Biochemist: Which surface does this minibinder cover? The target is a DUF86 domain-containing protein from Alicyclobacillus, and the binder has 75 residues.

The target sequence is: MFLTKDHKRQIEAWLEALSARAAWLEDLAEREDAWEEDLTWQLAAERALWTSVEYVTDIASLIIDALVMRDPGGYADIVKVLVEEEVLDARWFDVFTGVIDFRSRLLRDHARITPKDVREAVSRYADLFAPFMDQIRAFLRNH

The starting binder is: SEREETLRRLKERFEENNEANDVFVKNMKRFIKEGVKPEDVDGSAAREAKKILPEFTEEELRDGFRHFYRALLNR

Modelled complex:
Amino acid sequence: MFLTKDHKRQIEAWLEALSARAAWLEDLAEREDAWEEDLTWQLAAERALWTSVEYVTDIASLIIDALVMRDPGGYADIVKVLVEEEVLDARWFDVFTGVIDFRSRLLRDHARITPKDVREAVSRYADLFAPFMDQIRAFLRNH
Amino acid sequence: SEREETLRRLKERFEENNEANDVFVKNMKRFIKEGVKPEDVDGSAAREAKKILPEFTEEELRDGFRHFYRALLNR
Repeated sequence: MFLTKDHKRQIEAWLEALSARAAWLEDLAEREDAWEEDLTWQLAAERALWTSVEYVTDIASLIIDALVMRDPGGYADIVKVLVEEEVLDARWFDVFTGVIDFRSRLLRDHARITPKDVREAVSRYADLFAPFMDQIRAFLRNH
Repeated sequence: SEREETLRRLKERFEENNEANDVFVKNMKRFIKEGVKPEDVDGSAAREAKKILPEFTEEELRDGFRHFYRALLNR
């Protein structure tokens, strides 16, 4: 139930990496061209979305473990534990579950993902990472 | 009070020392898994922590573990 200096340093390093991806995704979401039809941009967008969700769960897992919160029962539950602890907003999480589901599709059902699916995911989810980082930073100020 | 100050100092040491923090977290997880009641917290965690935090007595450490465990259960 105590965050060490090393815990906070690790979280800040992960927040920095996530911030770069969030900015990149938000810029991509504003583009009007058909970037998703270019394989390089499609793969980059998929990778950025996937790793951004990984950073969210990495940060959440560290906090859960260090503060002895309940053990999550599955991947999405990692984020939900922080919602239950009121570290993360429930309304934000309701929307964020969509990008967790999309990550699962990228990993387990990749052949069915279309360029249009990737563009829609970027449009829908790119702006969710900034509020996450704001909430984690607010939490760290009080710990 | 003297107790409140001791608990404050102990909290600072758990925040500053990774090894001490690891001992604390390990024992909190053990207490939860075993269903230990705060009043039944034994001295084993305190003796383990004493090796890392020799500035506290075993009694202070045991009281600290009990106090923080009670706080954790009420969170």

Structural biologist: It covers the target's N-terminus, from M1 into the start of a helix, and a neighbouring patch that includes D65, V68 and E85. Every structure and effect on binding here comes from computation, not experiment.

Biochemist: Let's call the best design so far the template, and make each step from it. First is K11W, where the binder's helix 1 lysine rests against target F2. Does the variant show enhanced predicted affinity?

Structural biologist: No, greatly diminished, and the binder has no reliable placement. Lysine's slender hydrocarbon stem may fit beside F2 in a way that a bulky indole cannot.

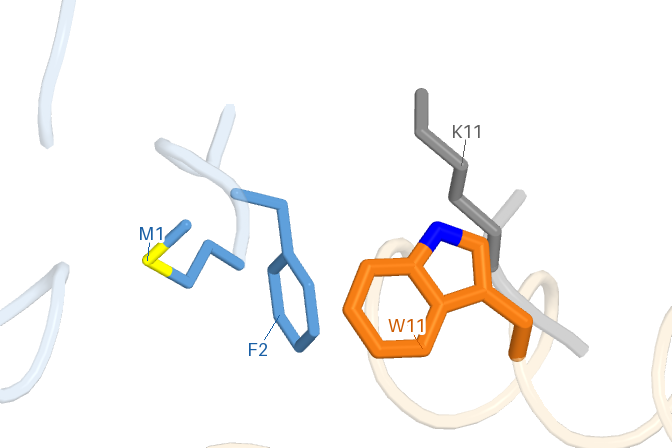
K11W beside target M1 and F2, with the old side chain gray, the new one orange and target residues blue. The close-ups each come from a single predicted structure, whose polar contacts are dashed; the text goes by what most predictions agree on, which may be fewer bonds.

Biochemist: What verdict would you give K11N, at that same contact with F2?

Structural biologist: Unfavourable; predicted binding goes down sharply, again without a dependable pose. Bulk alone cannot explain both results. Asparagine is short and polar, so the position may need both reach and flexibility.

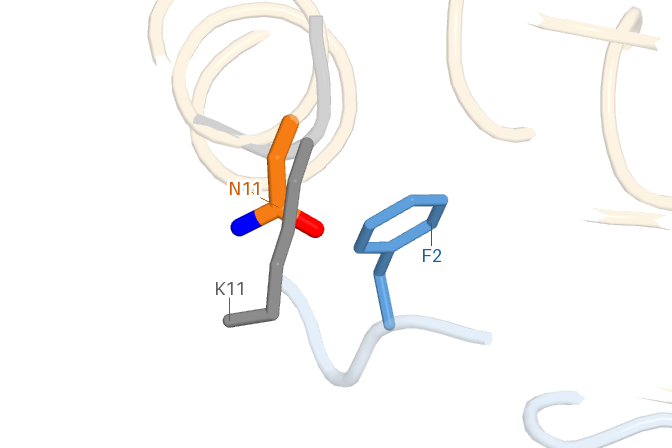
K11N shown with target F2.

Biochemist: In F14Y+V25G+K29Q, binder F14 starts against target F2, V25 against V68, and K29 in a salt bridge with D65. Which binds more strongly, variant or template?

Structural biologist: The template, by a wide predicted margin. The variant's position on the target is uncertain. Glycine removes a hydrophobic side chain and may loosen helix 2, while glutamine gives up a charge, but their effects cannot be separated here.

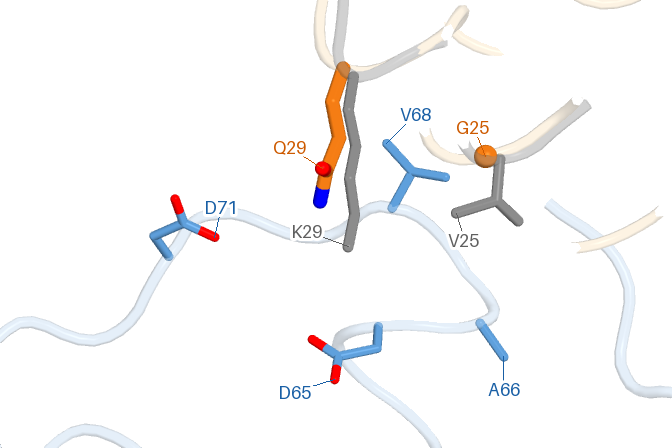
The K29Q and V25G sites, with target D65, A66, V68 and D71.

Biochemist: K29S alone replaces that partner of target D65. Is predicted binding up, down or flat?

Structural biologist: Down. The salt bridge disappears, and serine only grazes target V68. It probably lacks the length and charge to engage this patch.

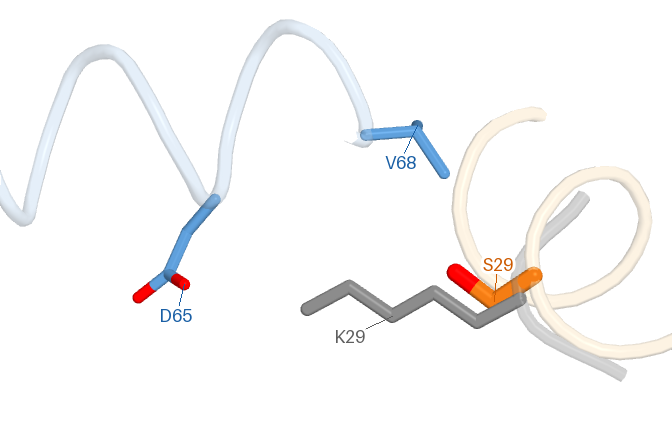
K29S near target D65 and V68.

Biochemist: R75I changes the binder's last residue, which hydrogen-bonds to the target backbone at L67 and V68 and forms a salt bridge with E85. Is modelled affinity enhanced?

Structural biologist: No, diminished. Isoleucine finds no lasting contact with the target. Its side chain can neither donate hydrogen bonds nor pair with a carboxylate, which likely accounts for the loss.

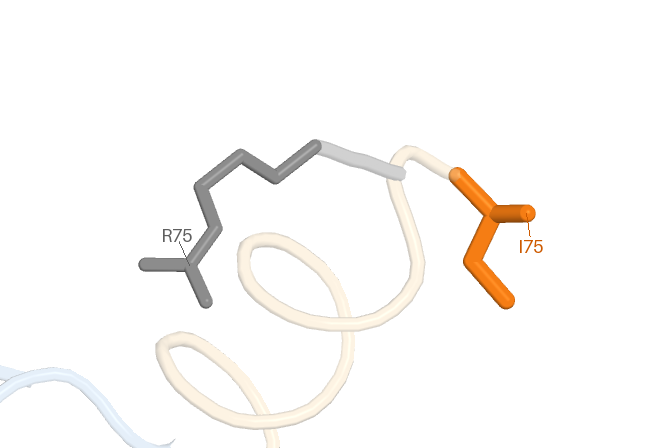
R75I, with the old binder superimposed on the new pose and no target residue near enough to draw.

Biochemist: Binder F68, in helix 4, lies against target M1 and F2. What is your verdict on F68L?

Structural biologist: Unfavourable; computed binding goes down. Leucine keeps the contact with F2 but loses M1, suggesting that the larger ring is better at spanning these hydrophobic neighbours.

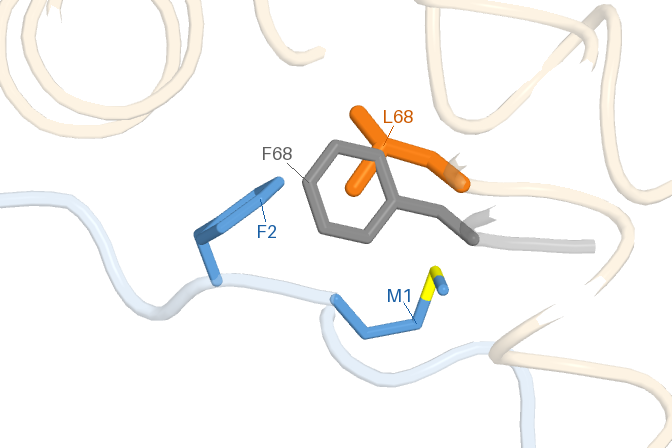
F68L alongside target M1 and F2.

Biochemist: V25Y replaces the binder valine that meets target V68. How does it rank against the template?

Structural biologist: The template is predicted to bind far more strongly. No convincing complex emerges with tyrosine. I suspect helix 2 runs too close to the target here to accommodate a large ring.

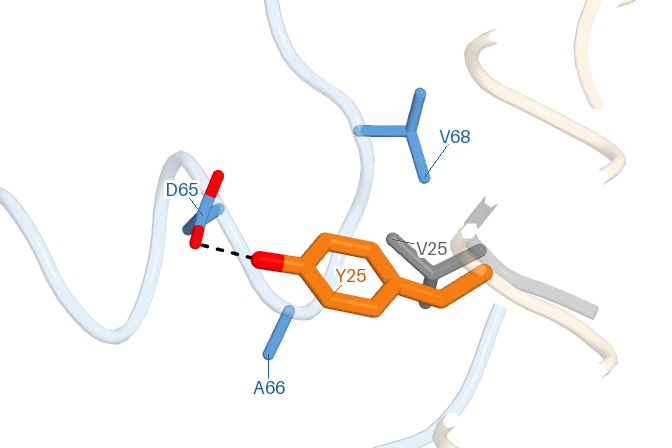
V25Y with target D65, A66 and V68.

Biochemist: N17S changes a binder loop residue that has no consistent contact with the target. Up, down or flat?

Structural biologist: Up, in the prediction, so N17S joins the template. Serine only brushes target T4, which hardly explains the gain. It might suit the turn into helix 2, since serine often caps the start of a helix.

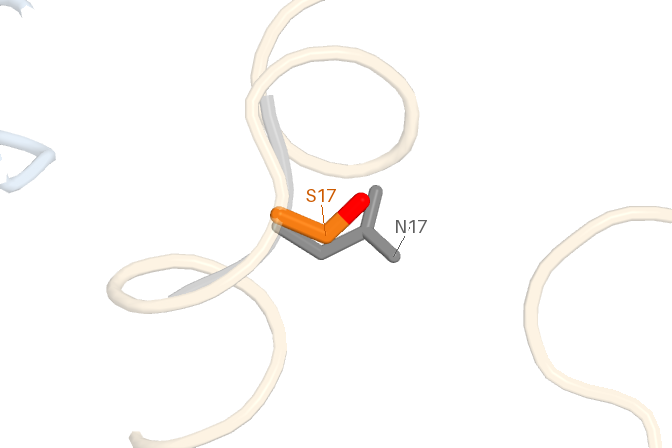
N17S, with no target residue close enough to be shown.

Biochemist: Now K11V+N18Q+V25W. Binder K11 touches target F2, N18 lies against T4 and D6 and hydrogen-bonds to them, and V25 touches V68. Is predicted affinity enhanced over the new template?

Structural biologist: No, much diminished, with no trustworthy pose to inspect. Positions 11 and 25 have each rejected single substitutions, and the longer glutamine could misalign the hydrogen bonds at 18. Any of these could contribute.

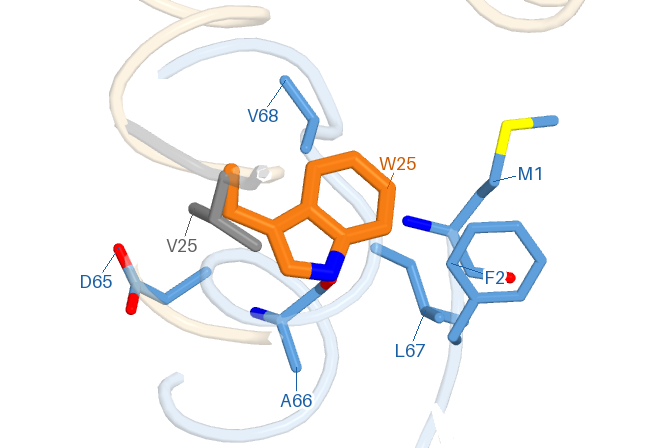
V25W, with the variant overlaid on the earlier pose, among target M1, F2, D65, A66, L67 and V68.

Biochemist: What verdict for S17D+N18K+L72M? Binder S17 skims target T4, N18 hydrogen-bonds to T4 and D6, and L72 sits against M1 and V68.

Structural biologist: Unfavourable; expected binding falls steeply, and the docking becomes uncertain. Losing the compact amide at 18 is a plausible cause, though this step isolates none of the substitutions.

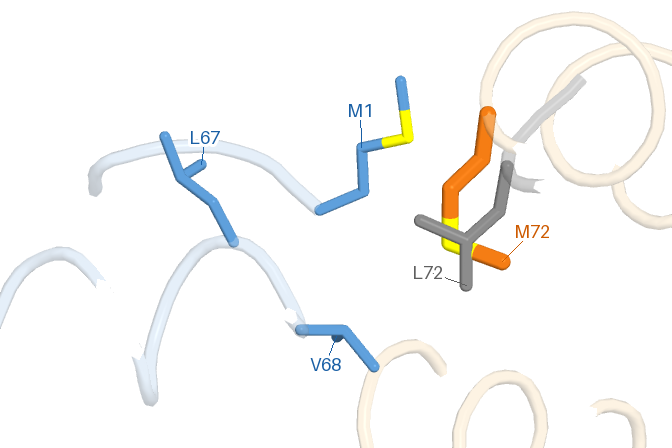
The L72M site, with target M1, L67 and V68.

Biochemist: Rank E15S+V25W+R75M against the template. There, binder E15 touches target F2 and V25 touches V68, while R75 rests on M69 and hydrogen-bonds to the backbone of L67 and V68.

Structural biologist: The template's predicted binding is much stronger, and the variant cannot be placed with confidence. This fits the idea of crowding at 25, but removing the terminal arginine or shortening residue 15 may also matter.

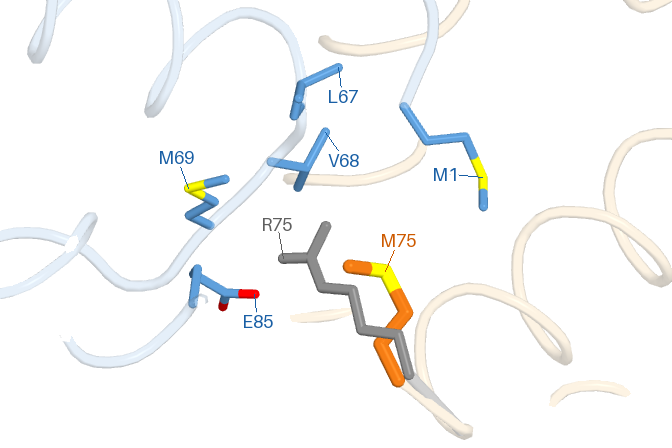
R75M, with the variant overlaid on the earlier pose, near target M1, L67, V68, M69 and E85.

Biochemist: L72H replaces the helix 4 leucine that lies against target M1 and V68. Is binding up, down or flat?

Structural biologist: Up, as modelled, and L72H is carried forward. Histidine keeps that packing and adds a hydrogen bond to the backbone of V68. Elsewhere in the binder, M28 shifts from target V68 to M1, K29 settles against V68, and R75 loses its backbone hydrogen bonds. A ring that can both pack and hydrogen-bond probably suits this site, although the rearrangement may contribute.

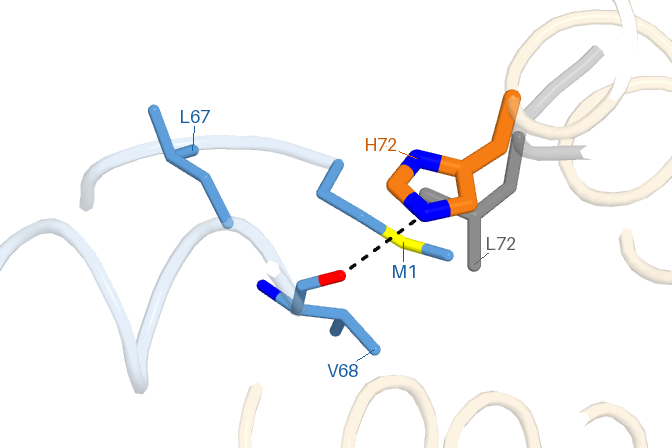
L72H beside target M1, L67 and V68.

Biochemist: Next is F14Y+E15Q+E16D. Binder F14 and E15 touch target F2, E15 also shares a backbone-to-backbone hydrogen bond with K5, and E16 has no regular target partner. Is computed affinity enhanced?

Structural biologist: No, comparable, so the template stays. Y14 and Q15 preserve the old contacts, and D16 forms a salt bridge with target K5. That pairing may barely repay the cost of displacing water, or the substitutions may offset one another.

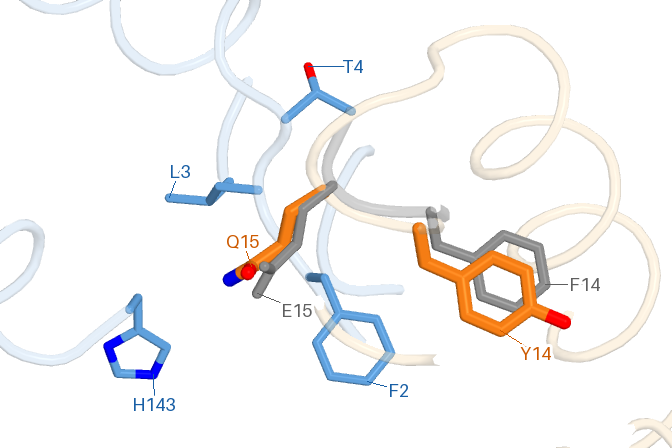
The E15Q and F14Y sites, with target F2, L3, T4 and H143.

Biochemist: And your verdict on E15Q+K50R+Y69L? E15 has those same contacts, while binder K50 in helix 3 and Y69 in helix 4 make no sustained contact with the target.

Structural biologist: Unfavourable; predicted binding drops a long way, leaving no well-defined complex. The contacts don't explain it. Perhaps K50 or Y69 supports the binder's own fold.

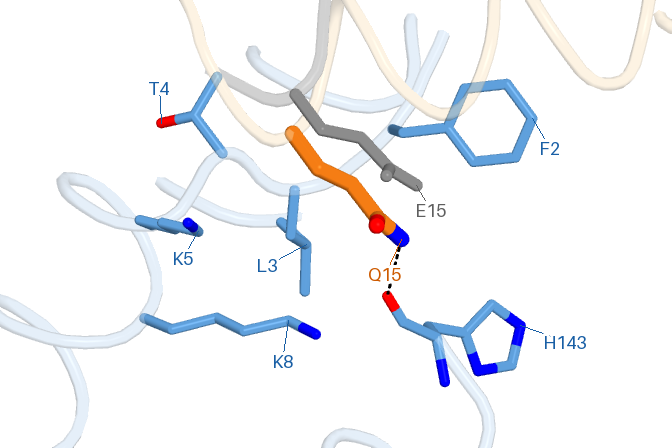
The E15Q site amid target F2, L3, T4, K5, K8 and H143.

Biochemist: How does F14Y+E16D+F24L rank against the template? Binder F14 meets target F2, E16 has no stable contact, and F24 in helix 2 lies against M1 and F2.

Structural biologist: The variant appears stronger in the prediction and becomes the template. Y14 and L24 keep the same partners, and D16 again pairs with target K5. Leucine may fit more comfortably against M1 and F2, but this step alone cannot assign the credit.

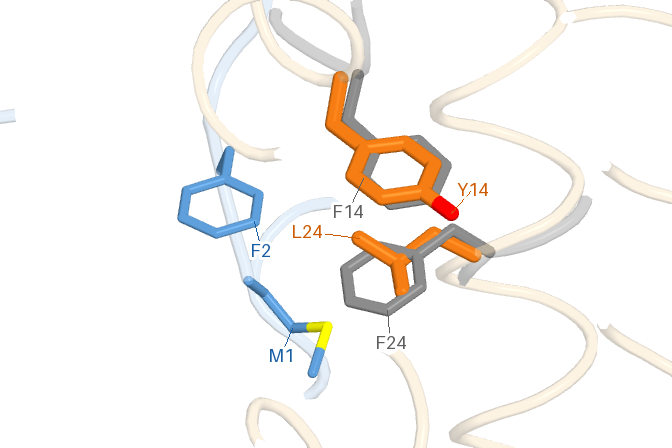
The F24L and F14Y sites, with target M1 and F2.

Biochemist: H72F changes the histidine that contacts target M1 and V68 and hydrogen-bonds to the latter's backbone. Up, down or flat?

Structural biologist: Predicted binding is down. Phenylalanine retains the packing but cannot make the hydrogen bond. With leucine also falling behind histidine, that bond looks like the useful feature.

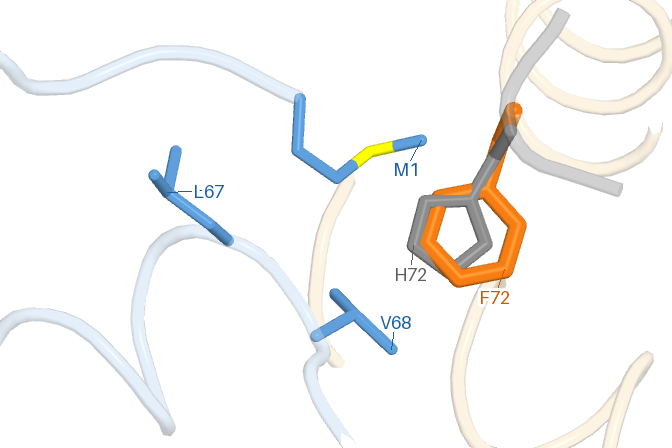
H72F with target M1, L67 and V68.

Biochemist: In K11G+E15D+M28F, binder K11 and E15 start against target F2, with E15 also bonded to the K5 backbone, and M28 against M1. Does the variant show enhanced affinity?

Structural biologist: No, its expected affinity is greatly diminished, and its orientation is unresolved. Shortening 11 and 15 could uncover F2, and a rigid ring at 28 could crowd M1, but I cannot tell which dominates.

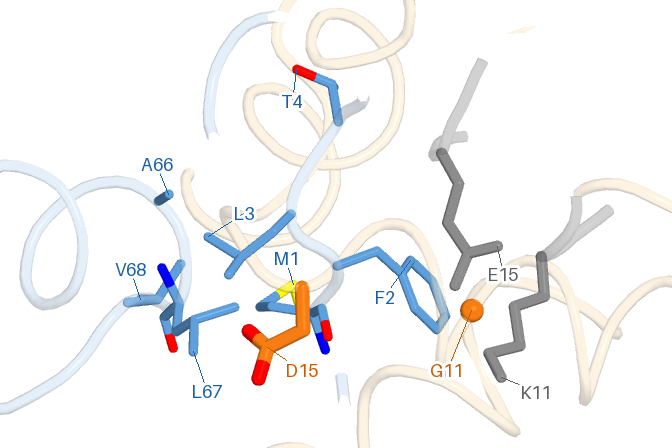
E15D and K11G, with the variant overlaid on the earlier pose, near target M1, F2, L3, T4, A66, L67 and V68.

Biochemist: What verdict would you give E15Q alone, at that contact with target F2 and K5?

Structural biologist: Neutral; predicted binding is flat, and the template keeps E15. Glutamine preserves the packing and the backbone hydrogen bond, so the charge seems dispensable. This variant also differs from the earlier F14Y+E15Q+E16D design only by F24L, yet matches a better template. That points to L24 as helpful, at least alongside Y14 and D16.

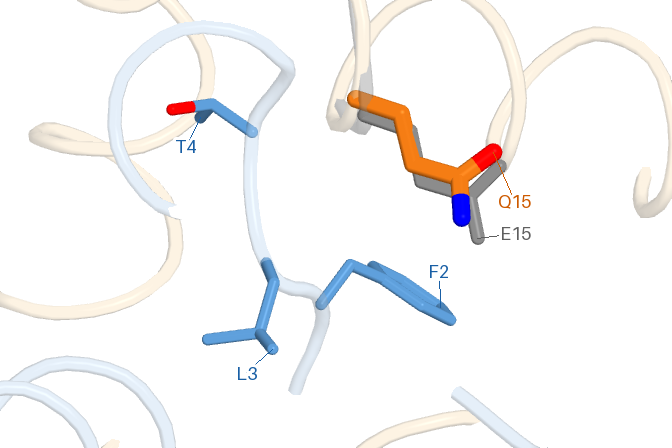
E15Q beside target F2, L3 and T4.

Biochemist: V41I alters a binder loop residue with no persistent target contact. Which is predicted to bind more strongly, variant or template?

Structural biologist: Neither; they look equivalent, so V41 stays. Isoleucine doesn't engage the target either, and the loop presumably tolerates the extra carbon.

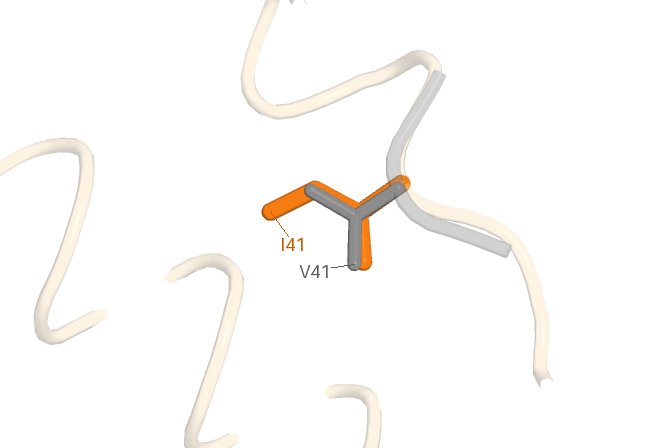
V41I, with no target residue within drawing range.

Biochemist: Which design is best overall?

Structural biologist: The one carrying F14Y+E16D+N17S+F24L+L72H. It is predicted to bind far better than the starting design, with a confidently modelled interface.

Its sequence is: SEREETLRRLKERYEDSNEANDVLVKNMKRFIKEGVKPEDVDGSAAREAKKILPEFTEEELRDGFRHFYRAHLNR

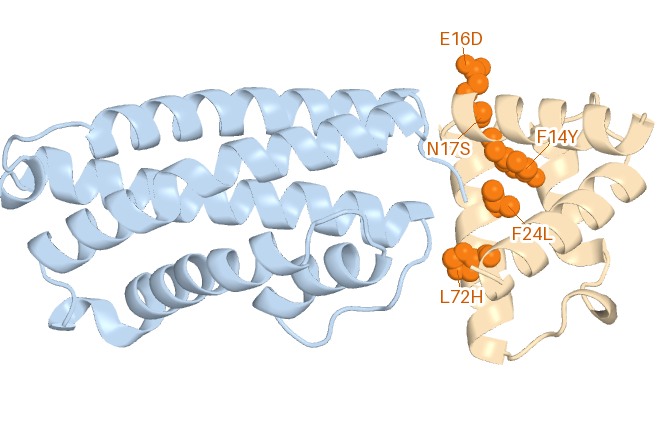
The whole final complex, with the target pale blue, the binder pale orange and side chains that differ from the start as orange spheres.

Biochemist: So what does this target want from a binder?

Structural biologist: The predictions favour close packing around target M1, F2 and V68. Binder K11, Y14, E15, L24 and F68 surround F2; L24, M28 and H72 meet M1; and V25, K29 and H72 cover V68. The preferred side chains are long, flexible lysines at 11 and 29, leucine at 24, a compact valine at 25, an aromatic ring at 68, and at 72 a histidine that both packs and hydrogen-bonds to the target backbone.

Polar contacts complete the interface. Binder N18 hydrogen-bonds to target T4 and D6, and N21 to the backbone of F2, while D16 pairs with K5 and R75 with E85. Not all are tested singly, and the D16 salt bridge has no demonstrated benefit of its own. Serine is favoured over asparagine at 17, and 15 accepts glutamate or glutamine.

The predictions argue against large aromatics at 25, tryptophan or asparagine at 11, serine at 29, leucine at 68, and purely hydrophobic side chains at 72 or 75. Even against this hydrophobic patch, they favour matching shape and satisfying polar groups over adding bulk.